Stepwise edits to a minibinder against a PilZ domain-containing protein

The target is a PilZ domain-containing protein from a Gammaproteobacteria bacterium.

Target sequence: MIERRLSPRYPLDWPLDVRAPTGLAFDAQLTDISATGIGFLTSHTAVQGLAQGGGLLTPGDRVSVEWRVRTGDVLAESLEMECRVRHVRRIARDRFHVGALFIDPDAEQGPLIERLLARADNM

Starting binder sequence: PSIEDLSIEELEEIAEEIAREAGVSPERMRRFLRALIKEGGNPEAILILLILFARQQARRRRRQQ

Structure prediction before any mutation:
Amino acid sequence: MIERRLSPRYPLDWPLDVRAPTGLAFDAQLTDISATGIGFLTSHTAVQGLAQGGGLLTPGDRVSVEWRVRTGDVLAESLEMECRVRHVRRIARDRFHVGALFIDPDAEQGPLIERLLARADNM
Amino acid sequence: PSIEDLSIEELEEIAEEIAREAGVSPERMRRFLRALIKEGGNPEAILILLILFARQQARRRRRQQ
Repeated sequence: MIERRLSPRYPLDWPLDVRAPTGLAFDAQLTDISATGIGFLTSHTAVQGLAQGGGLLTPGDRVSVEWRVRTGDVLAESLEMECRVRHVRRIARDRFHVGALFIDPDAEQGPLIERLLARADNM
Repeated sequence: PSIEDLSIEELEEIAEEIAREAGVSPERMRRFLRALIKEGGNPEAILILLILFARQQARRRRRQQ
């Protein structure tokens, strides 16, 4: 009987700091991640109040995304991801969904994951 | 074997292996993994985040030199 699977995809709801190269910064919430990129939500207040360089995010914009992880030991870790905006979609009056692709030259996460799984099966 | 079928124990072993390959602290990787599991991420998200975290630490070490 195999009832303990970690297979279901969970939405993520983690706070992000998003920064453009121009110094523009705003808050967002990470909603999903894949081998190729991320999806996040941001509010009109964060985007409108912090938008510089001509308005809201558009496809092709480069962003740096930072996520802080709380470990409960007060040890704070952070993860920075360089991305290029792929899609910006308004989903409500005050809410935008942004899809972004990793720019990282190590875009081989899929093959690396496959290799690591093969090694884990060597038990 | 699908990524979706990984157990927590298998994820711990993978995290240690990622740390060794990237030359970063296995202890730090284990703590990061525990935080991801506590937050309820799926195995695919967890693996992706582990890899990204390890590569970031490796990049930061290179830049500090």

None of these binders has been made or tested, and all structures and binding effects are predictions.

Round 1 changes the binder from E to Q at position 39, in helix 2, where the glutamate rests against target W14. Predicted affinity is essentially unchanged, so the starting sequence remains the working design. The glutamine touches target W14 and W67, while binder E21 loses its salt bridge to target R119. A negative charge at position 39 appears dispensable.

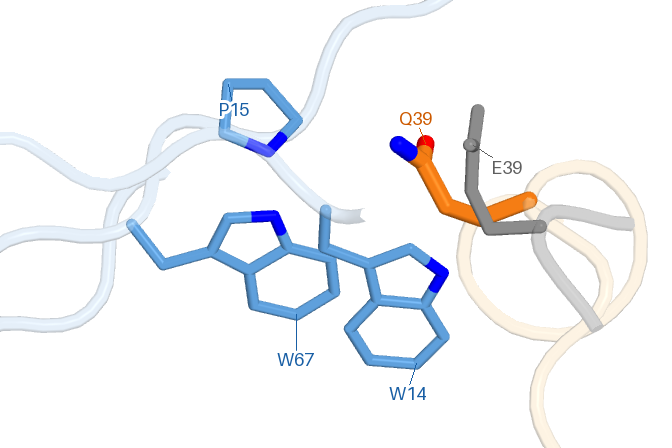
E to Q at position 39 beside target W14, P15 and W67, with the old side chain gray, the new one orange and target residues blue. Only one of the repeated predictions is pictured each time, with dashes for its possible hydrogen bonds; some don't hold up in repeat predictions, and the text doesn't count them.

Round 2 tries E to A at position 44, a helix 3 site with no stable target contact. The variant is predicted to bind more tightly and becomes the working design. The alanine meets target Y10, and binder I48 and L52 gain contacts with target I113 and Q109, respectively. A small, uncharged residue probably lets this helix settle more comfortably.

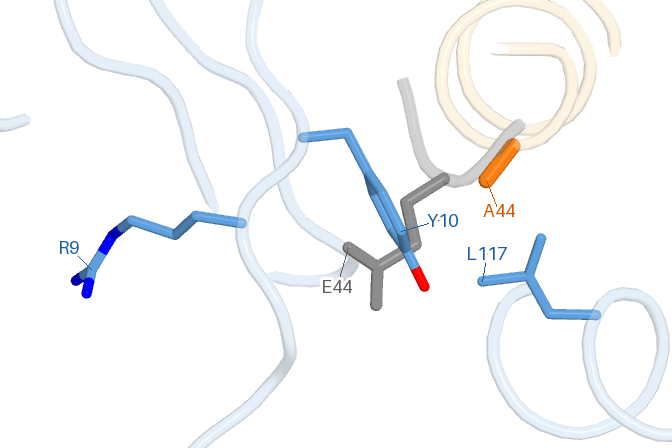
E to A at position 44, with target R9, Y10 and L117.

Round 3 makes the edit I to R at position 48, where the helix 3 isoleucine nestles among target Y10, I33, S34, I113 and L117. Predicted affinity is far lower, and the edit is dropped. No reliable bound arrangement emerges. The likely cause is that this largely nonpolar pocket cannot accommodate a long, charged side chain.

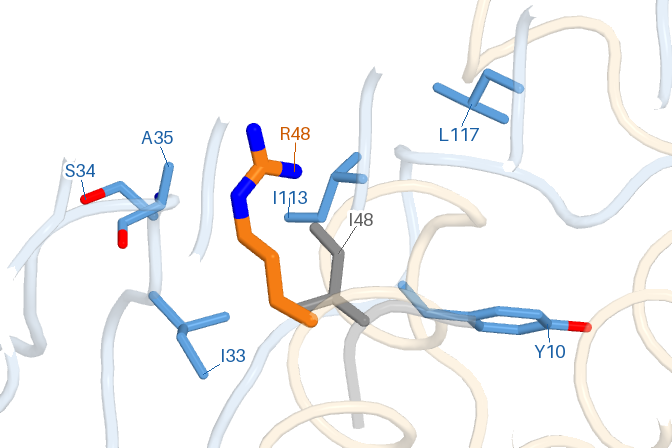
I to R at position 48, with target Y10, I33, S34, I113 and L117.

Round 4 combines two helix 3 edits, L to H at position 52 and R to M at position 60. The leucine contacts target L79, F102 and Q109, whereas the arginine has no consistent partner. The pair is predicted to weaken binding and is discarded. The histidine lies among target L79, M81, F102 and I113, and the methionine stays unengaged. Burying a polar ring in these oily surroundings is a plausible cost, although neither edit is examined alone.

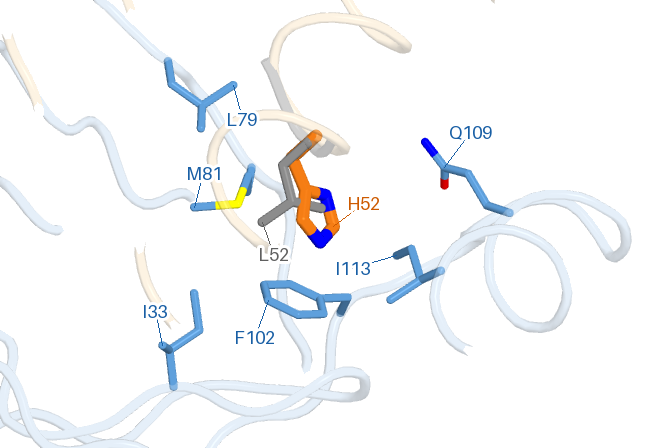
L to H at position 52, with target L79, M81, F102, Q109 and I113.

In round 5, the edit is E to L at position 17, whose glutamate forms a salt bridge from helix 1 to target R119. This variant is predicted to bind more weakly, so the working design stands. The leucine still touches target R119 but cannot balance its charge, suggesting that the ion pair is worth more than simple contact.

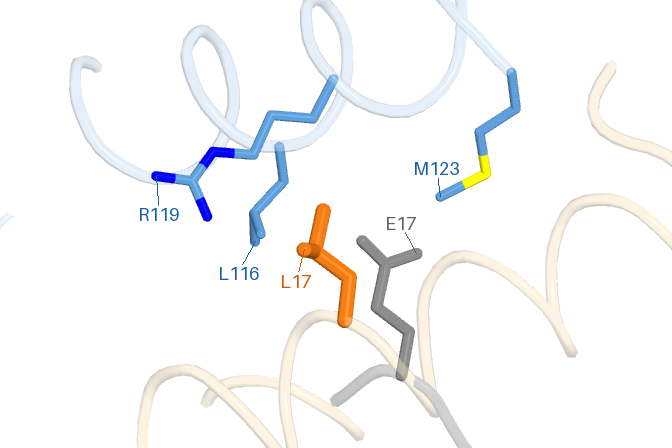
E to L at position 17, with target L116, R119 and M123.

Round 6 alters helix 2 with R to V at position 28 and L to F at position 36. The arginine pairs with target E77, and the leucine sits against target W14 and W67. Predicted affinity stays about level, and neither edit is kept. The valine only grazes target E77, while the phenylalanine contacts target W14 and V69. Both sites may be tolerant, or a loss at one may offset a gain at the other.

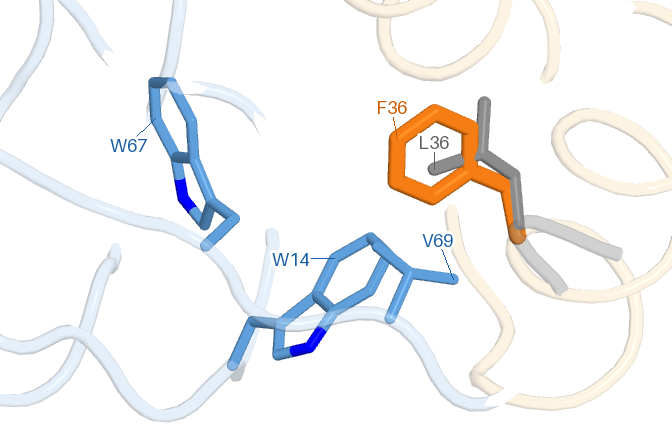
L to F at position 36, with target W14, W67 and V69.

Round 7 pairs A to F at position 44 with R to Y at position 59, both in helix 3. The alanine touches target Y10, and the arginine makes no lasting contact. The result is predicted to bind much more weakly and is set aside. The phenylalanine still meets target Y10 and the tyrosine brushes target P105, but binder L52 loses target Q109 and binder R55 loses a salt bridge to target D106. Bulk at position 44 may displace the helix, though the edit at 59 could also contribute.

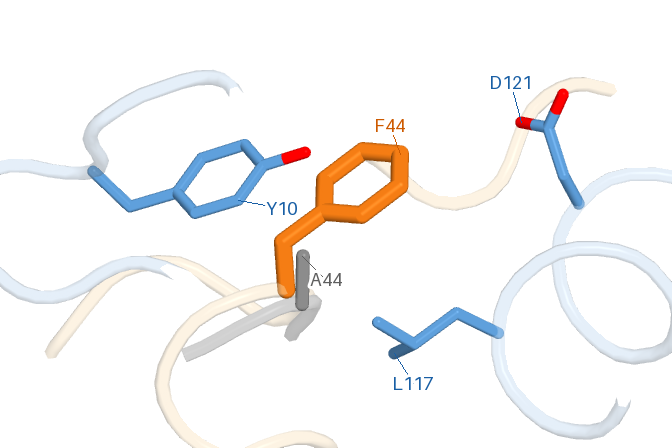
A to F at position 44, with target Y10, L117 and D121.

Round 8 introduces E to D at position 13, a helix 1 site without a regular partner, and E to R at position 39, which now contacts target W14 and W67. Together they are predicted to strengthen binding, and both enter the working design. The aspartate remains free and the arginine touches the same tryptophans, so the contacts do not explain the gain. A cation may suit these aromatic rings in a way that neutral glutamine does not, but its effect cannot be separated from that of the aspartate.

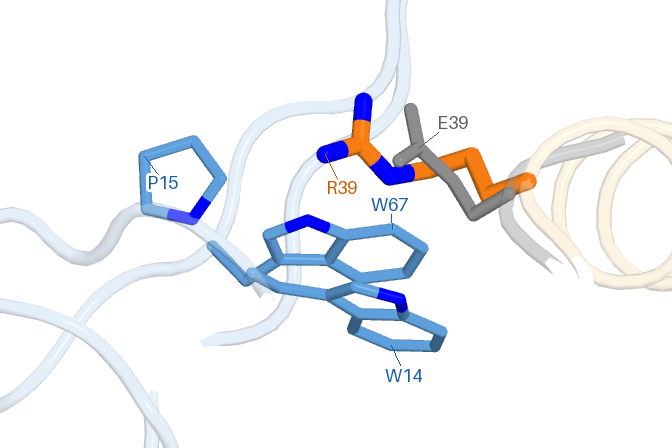
E to R at position 39, with target W14, P15 and W67.

Round 9 tests S to P at position 2, in the N-terminal loop, and A to S at position 45, in helix 3. The original residues skim target D121 and lean on target L12, respectively. There is no appreciable change in predicted affinity, and the edits are not retained. Each new residue keeps the same partner, and binder L6 picks up target M123, consistent with a largely undisturbed fit.

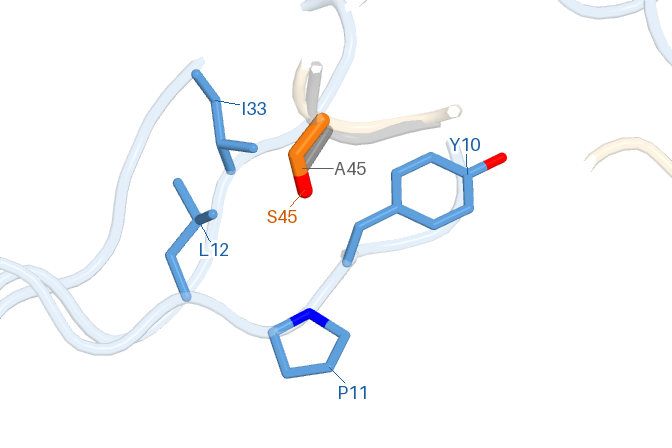
A to S at position 45, with target Y10, P11, L12 and I33.

Round 10 applies I to V at position 51 and R to D at position 55, both in helix 3. The isoleucine lies against target L112, I113 and L116, and the arginine hydrogen-bonds to target Q109. The combination is predicted to weaken binding greatly and is rejected. The variant cannot be placed on the target with confidence. Repulsion between the aspartate and nearby target D104 and D106 is one possible cause, though the shorter valine may share responsibility.

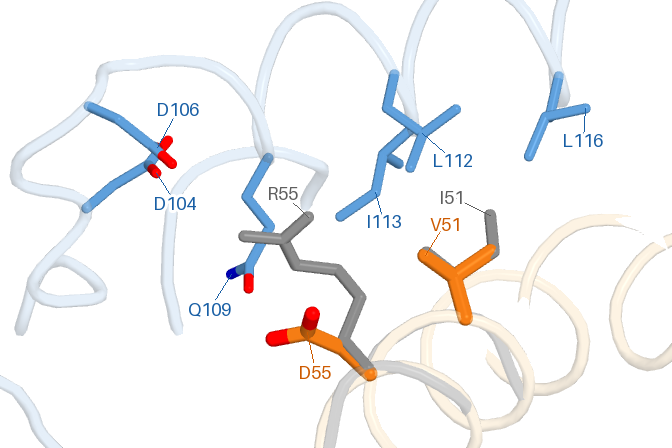
I to V at position 51 and R to D at position 55, overlaid on the working design's pose, with target D104, D106, Q109, L112, I113 and L116.

Round 11 changes E to R at position 21, where the helix 1 glutamate makes only marginal contact with target R119. Predicted affinity is lower, and the glutamate stays. The new arginine brings its positive charge close to target R119, so repulsion is the likely explanation.

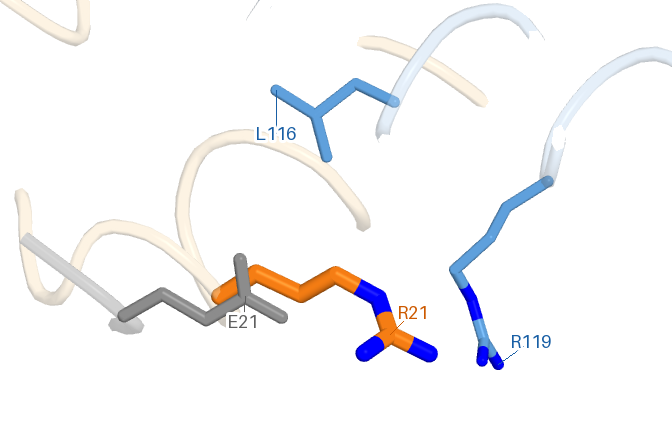
E to R at position 21, with target L116 and R119.

Round 12 joins E to W at position 4, in the N-terminal loop, with R to Q at position 31, in helix 2. Neither original residue engages the target consistently. The variant is predicted to bind more weakly and is not carried forward. The tryptophan reaches target Y10 and the glutamine lightly touches target T71, contacts that offer no clear reason for the decline.

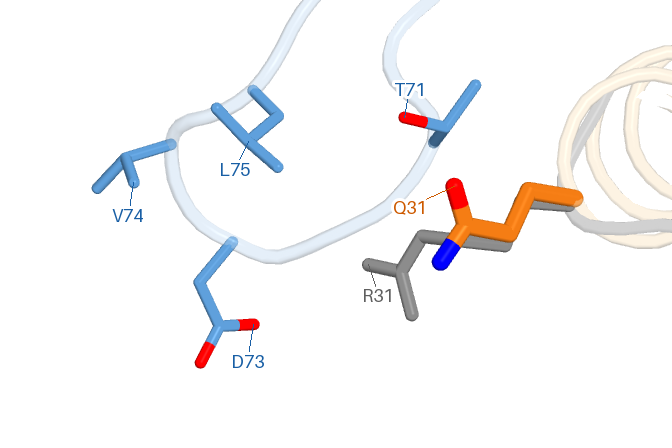
R to Q at position 31, with target T71, D73, V74 and L75.

Round 13 returns to helix 3 with I to L at position 51 and Q to S at position 56. The isoleucine contacts target L112, I113 and L116, while the glutamine rests on target L79 and hydrogen-bonds to the backbone of target S78 and E80. Predicted affinity is much lower, and both edits are abandoned. The leucine keeps the isoleucine's partners, but the serine scarcely reaches target L79 and E80, and binder I48 and L52 each lose some contact. The missing backbone hydrogen bonds are a likely cause, although the altered branching at 51 may matter too.

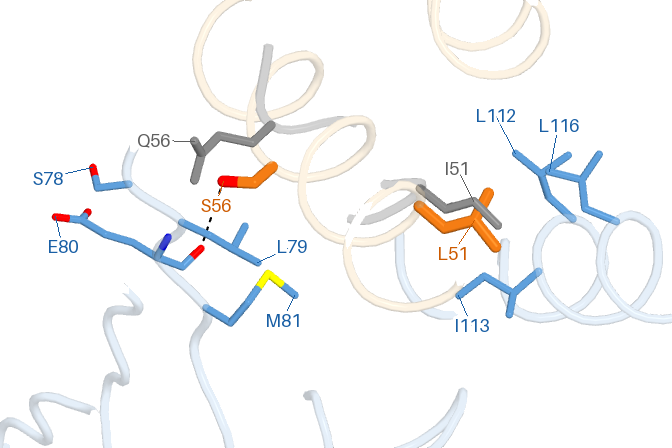
I to L at position 51 and Q to S at position 56, with target S78, L79, E80, L112, I113 and L116.

Round 14 makes the edits S to R at position 2, which just reaches target D121, and L to A at position 36, which contacts target W14 and W67. This variant is predicted to bind more tightly and takes over as the working design. Both new residues keep those contacts. Elsewhere, binder E4 meets target Y10, binder R39 meets target P15 and binder E21 forms a salt bridge to target R119, while binder I51 loses target L112. Alanine may let helix 2 sit closer, and arginine may be drawn to the acidic target D121, but their shares are unresolved.

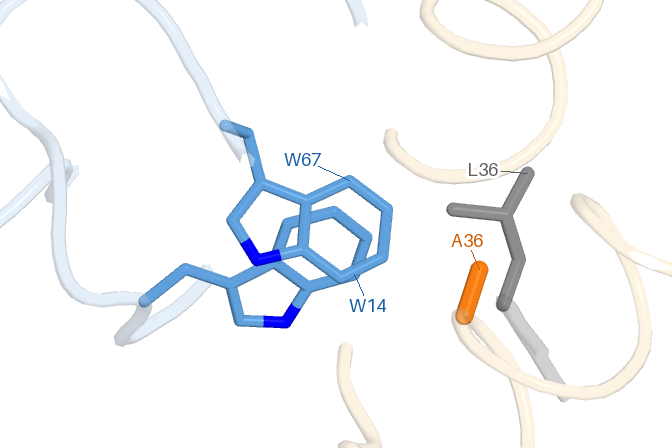
L to A at position 36, with target W14 and W67.

Round 15 couples F to L at position 32 with R to Q at position 55. The helix 2 phenylalanine covers target W67, V69 and L79, and the arginine hydrogen-bonds to target Q109 and touches target L112. These edits are predicted to weaken binding, leaving the working design unchanged. The leucine retains target W67 and V69 but misses L79, and the glutamine keeps only target L112. Either shortening could account for the loss.

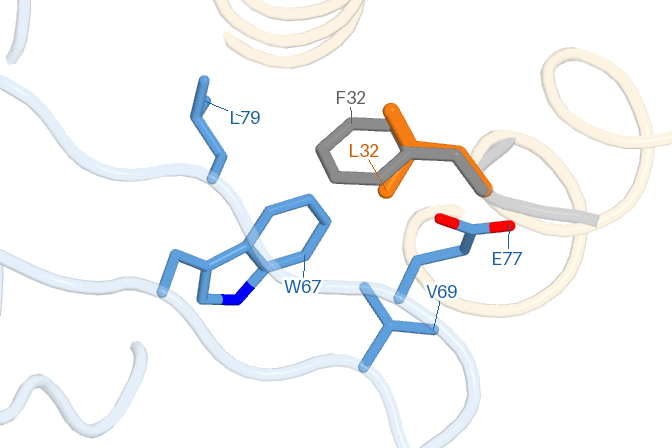
F to L at position 32, with target W67, V69, E77 and L79.

Round 16 examines K to E at position 38, where the helix 2 lysine has no persistent target contact. Predicted affinity is lower, so the lysine is retained. The glutamate grazes target T71, and binder N42 loses target P11. These small shifts do not clearly explain the result, though the charge reversal may act at longer range.

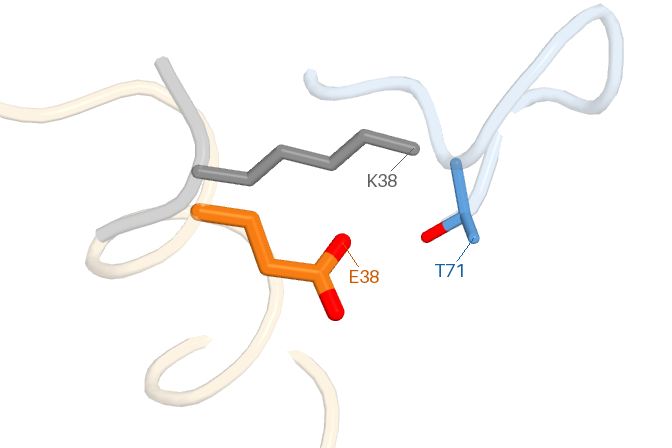
K to E at position 38, with target T71.

Round 17 brings together P to S at position 1, where the loop proline touches target M123, and I to V at position 51, which now contacts target I113 and L116. The variant is predicted to bind about as tightly as the working design and is not adopted. The serine hydrogen-bonds to the backbone of target M123, and the valine contacts target L112 and I113. Binder R55 gains a salt bridge to target D106, while binder E21 loses its bridge to target R119. The apparent tolerance of valine points toward the aspartate as the main problem in round 10, although the background and accompanying edit differ.

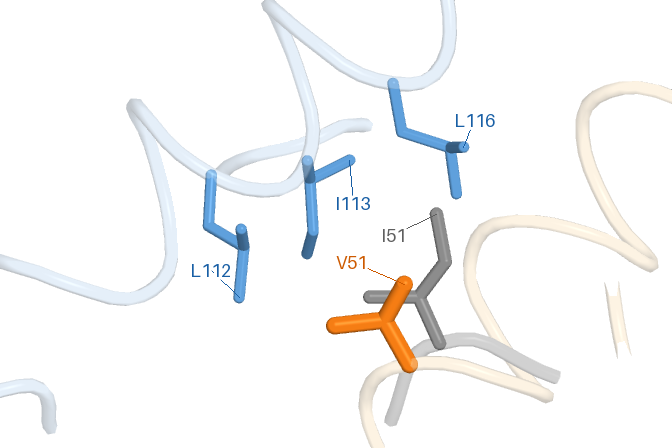
I to V at position 51, with target L112, I113 and L116.

The best design overall is the working design from round 14, which is predicted to bind far more tightly than the start, through a confidently modelled interface. It carries S to R at position 2, E to D at position 13, L to A at position 36, E to R at position 39 and E to A at position 44.

Final binder sequence: PRIEDLSIEELEDIAEEIAREAGVSPERMRRFLRAAIKRGGNPAAILILLILFARQQARRRRRQQ

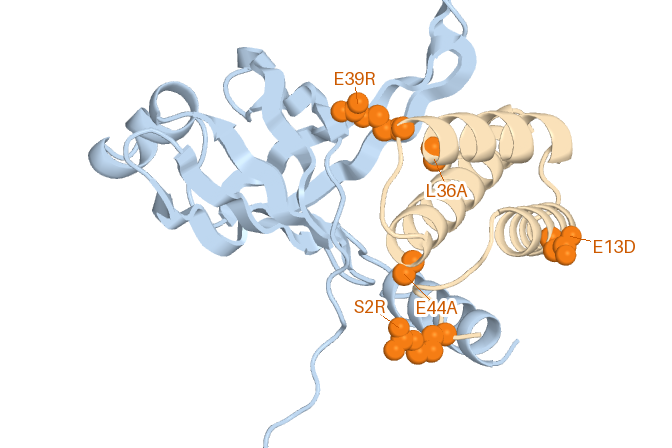
The final complex, with the target pale blue, the binder pale orange and side chains that differ from the start as orange spheres.

For this target, the predictions favor an interface centred on binder helix 3. Binder I48 and L52 supply aliphatic side chains to the nonpolar surface formed by target I33, L79, F102, I113 and L117, supported by binder L49 and I51, with valine apparently tolerated at 51. Long polar residues border this core, with binder R55 hydrogen-bonding to target Q109 and binder Q56 to the backbone of target S78 and E80, although the evidence for both comes from paired edits. At position 44, beside target Y10, a small alanine is preferred.

On helix 2, the favored combination places binder F32 over target W67, V69 and L79, with a small residue at 36 and arginine at 39 near target W14, each supported only alongside another edit. On helix 1, the predictions favor glutamates at 17 and 21, facing target R119.

The predictions argue against charged or polar residues at 48 and 52, a positive charge at 21, loss of the acid at 17 and a negative charge at 38 or 55. They also caution against bulk at 44 and shorter side chains at 32, 55 and 56. Of these warnings, those at 17, 21, 38 and 48 rest on single edits and are the firmest.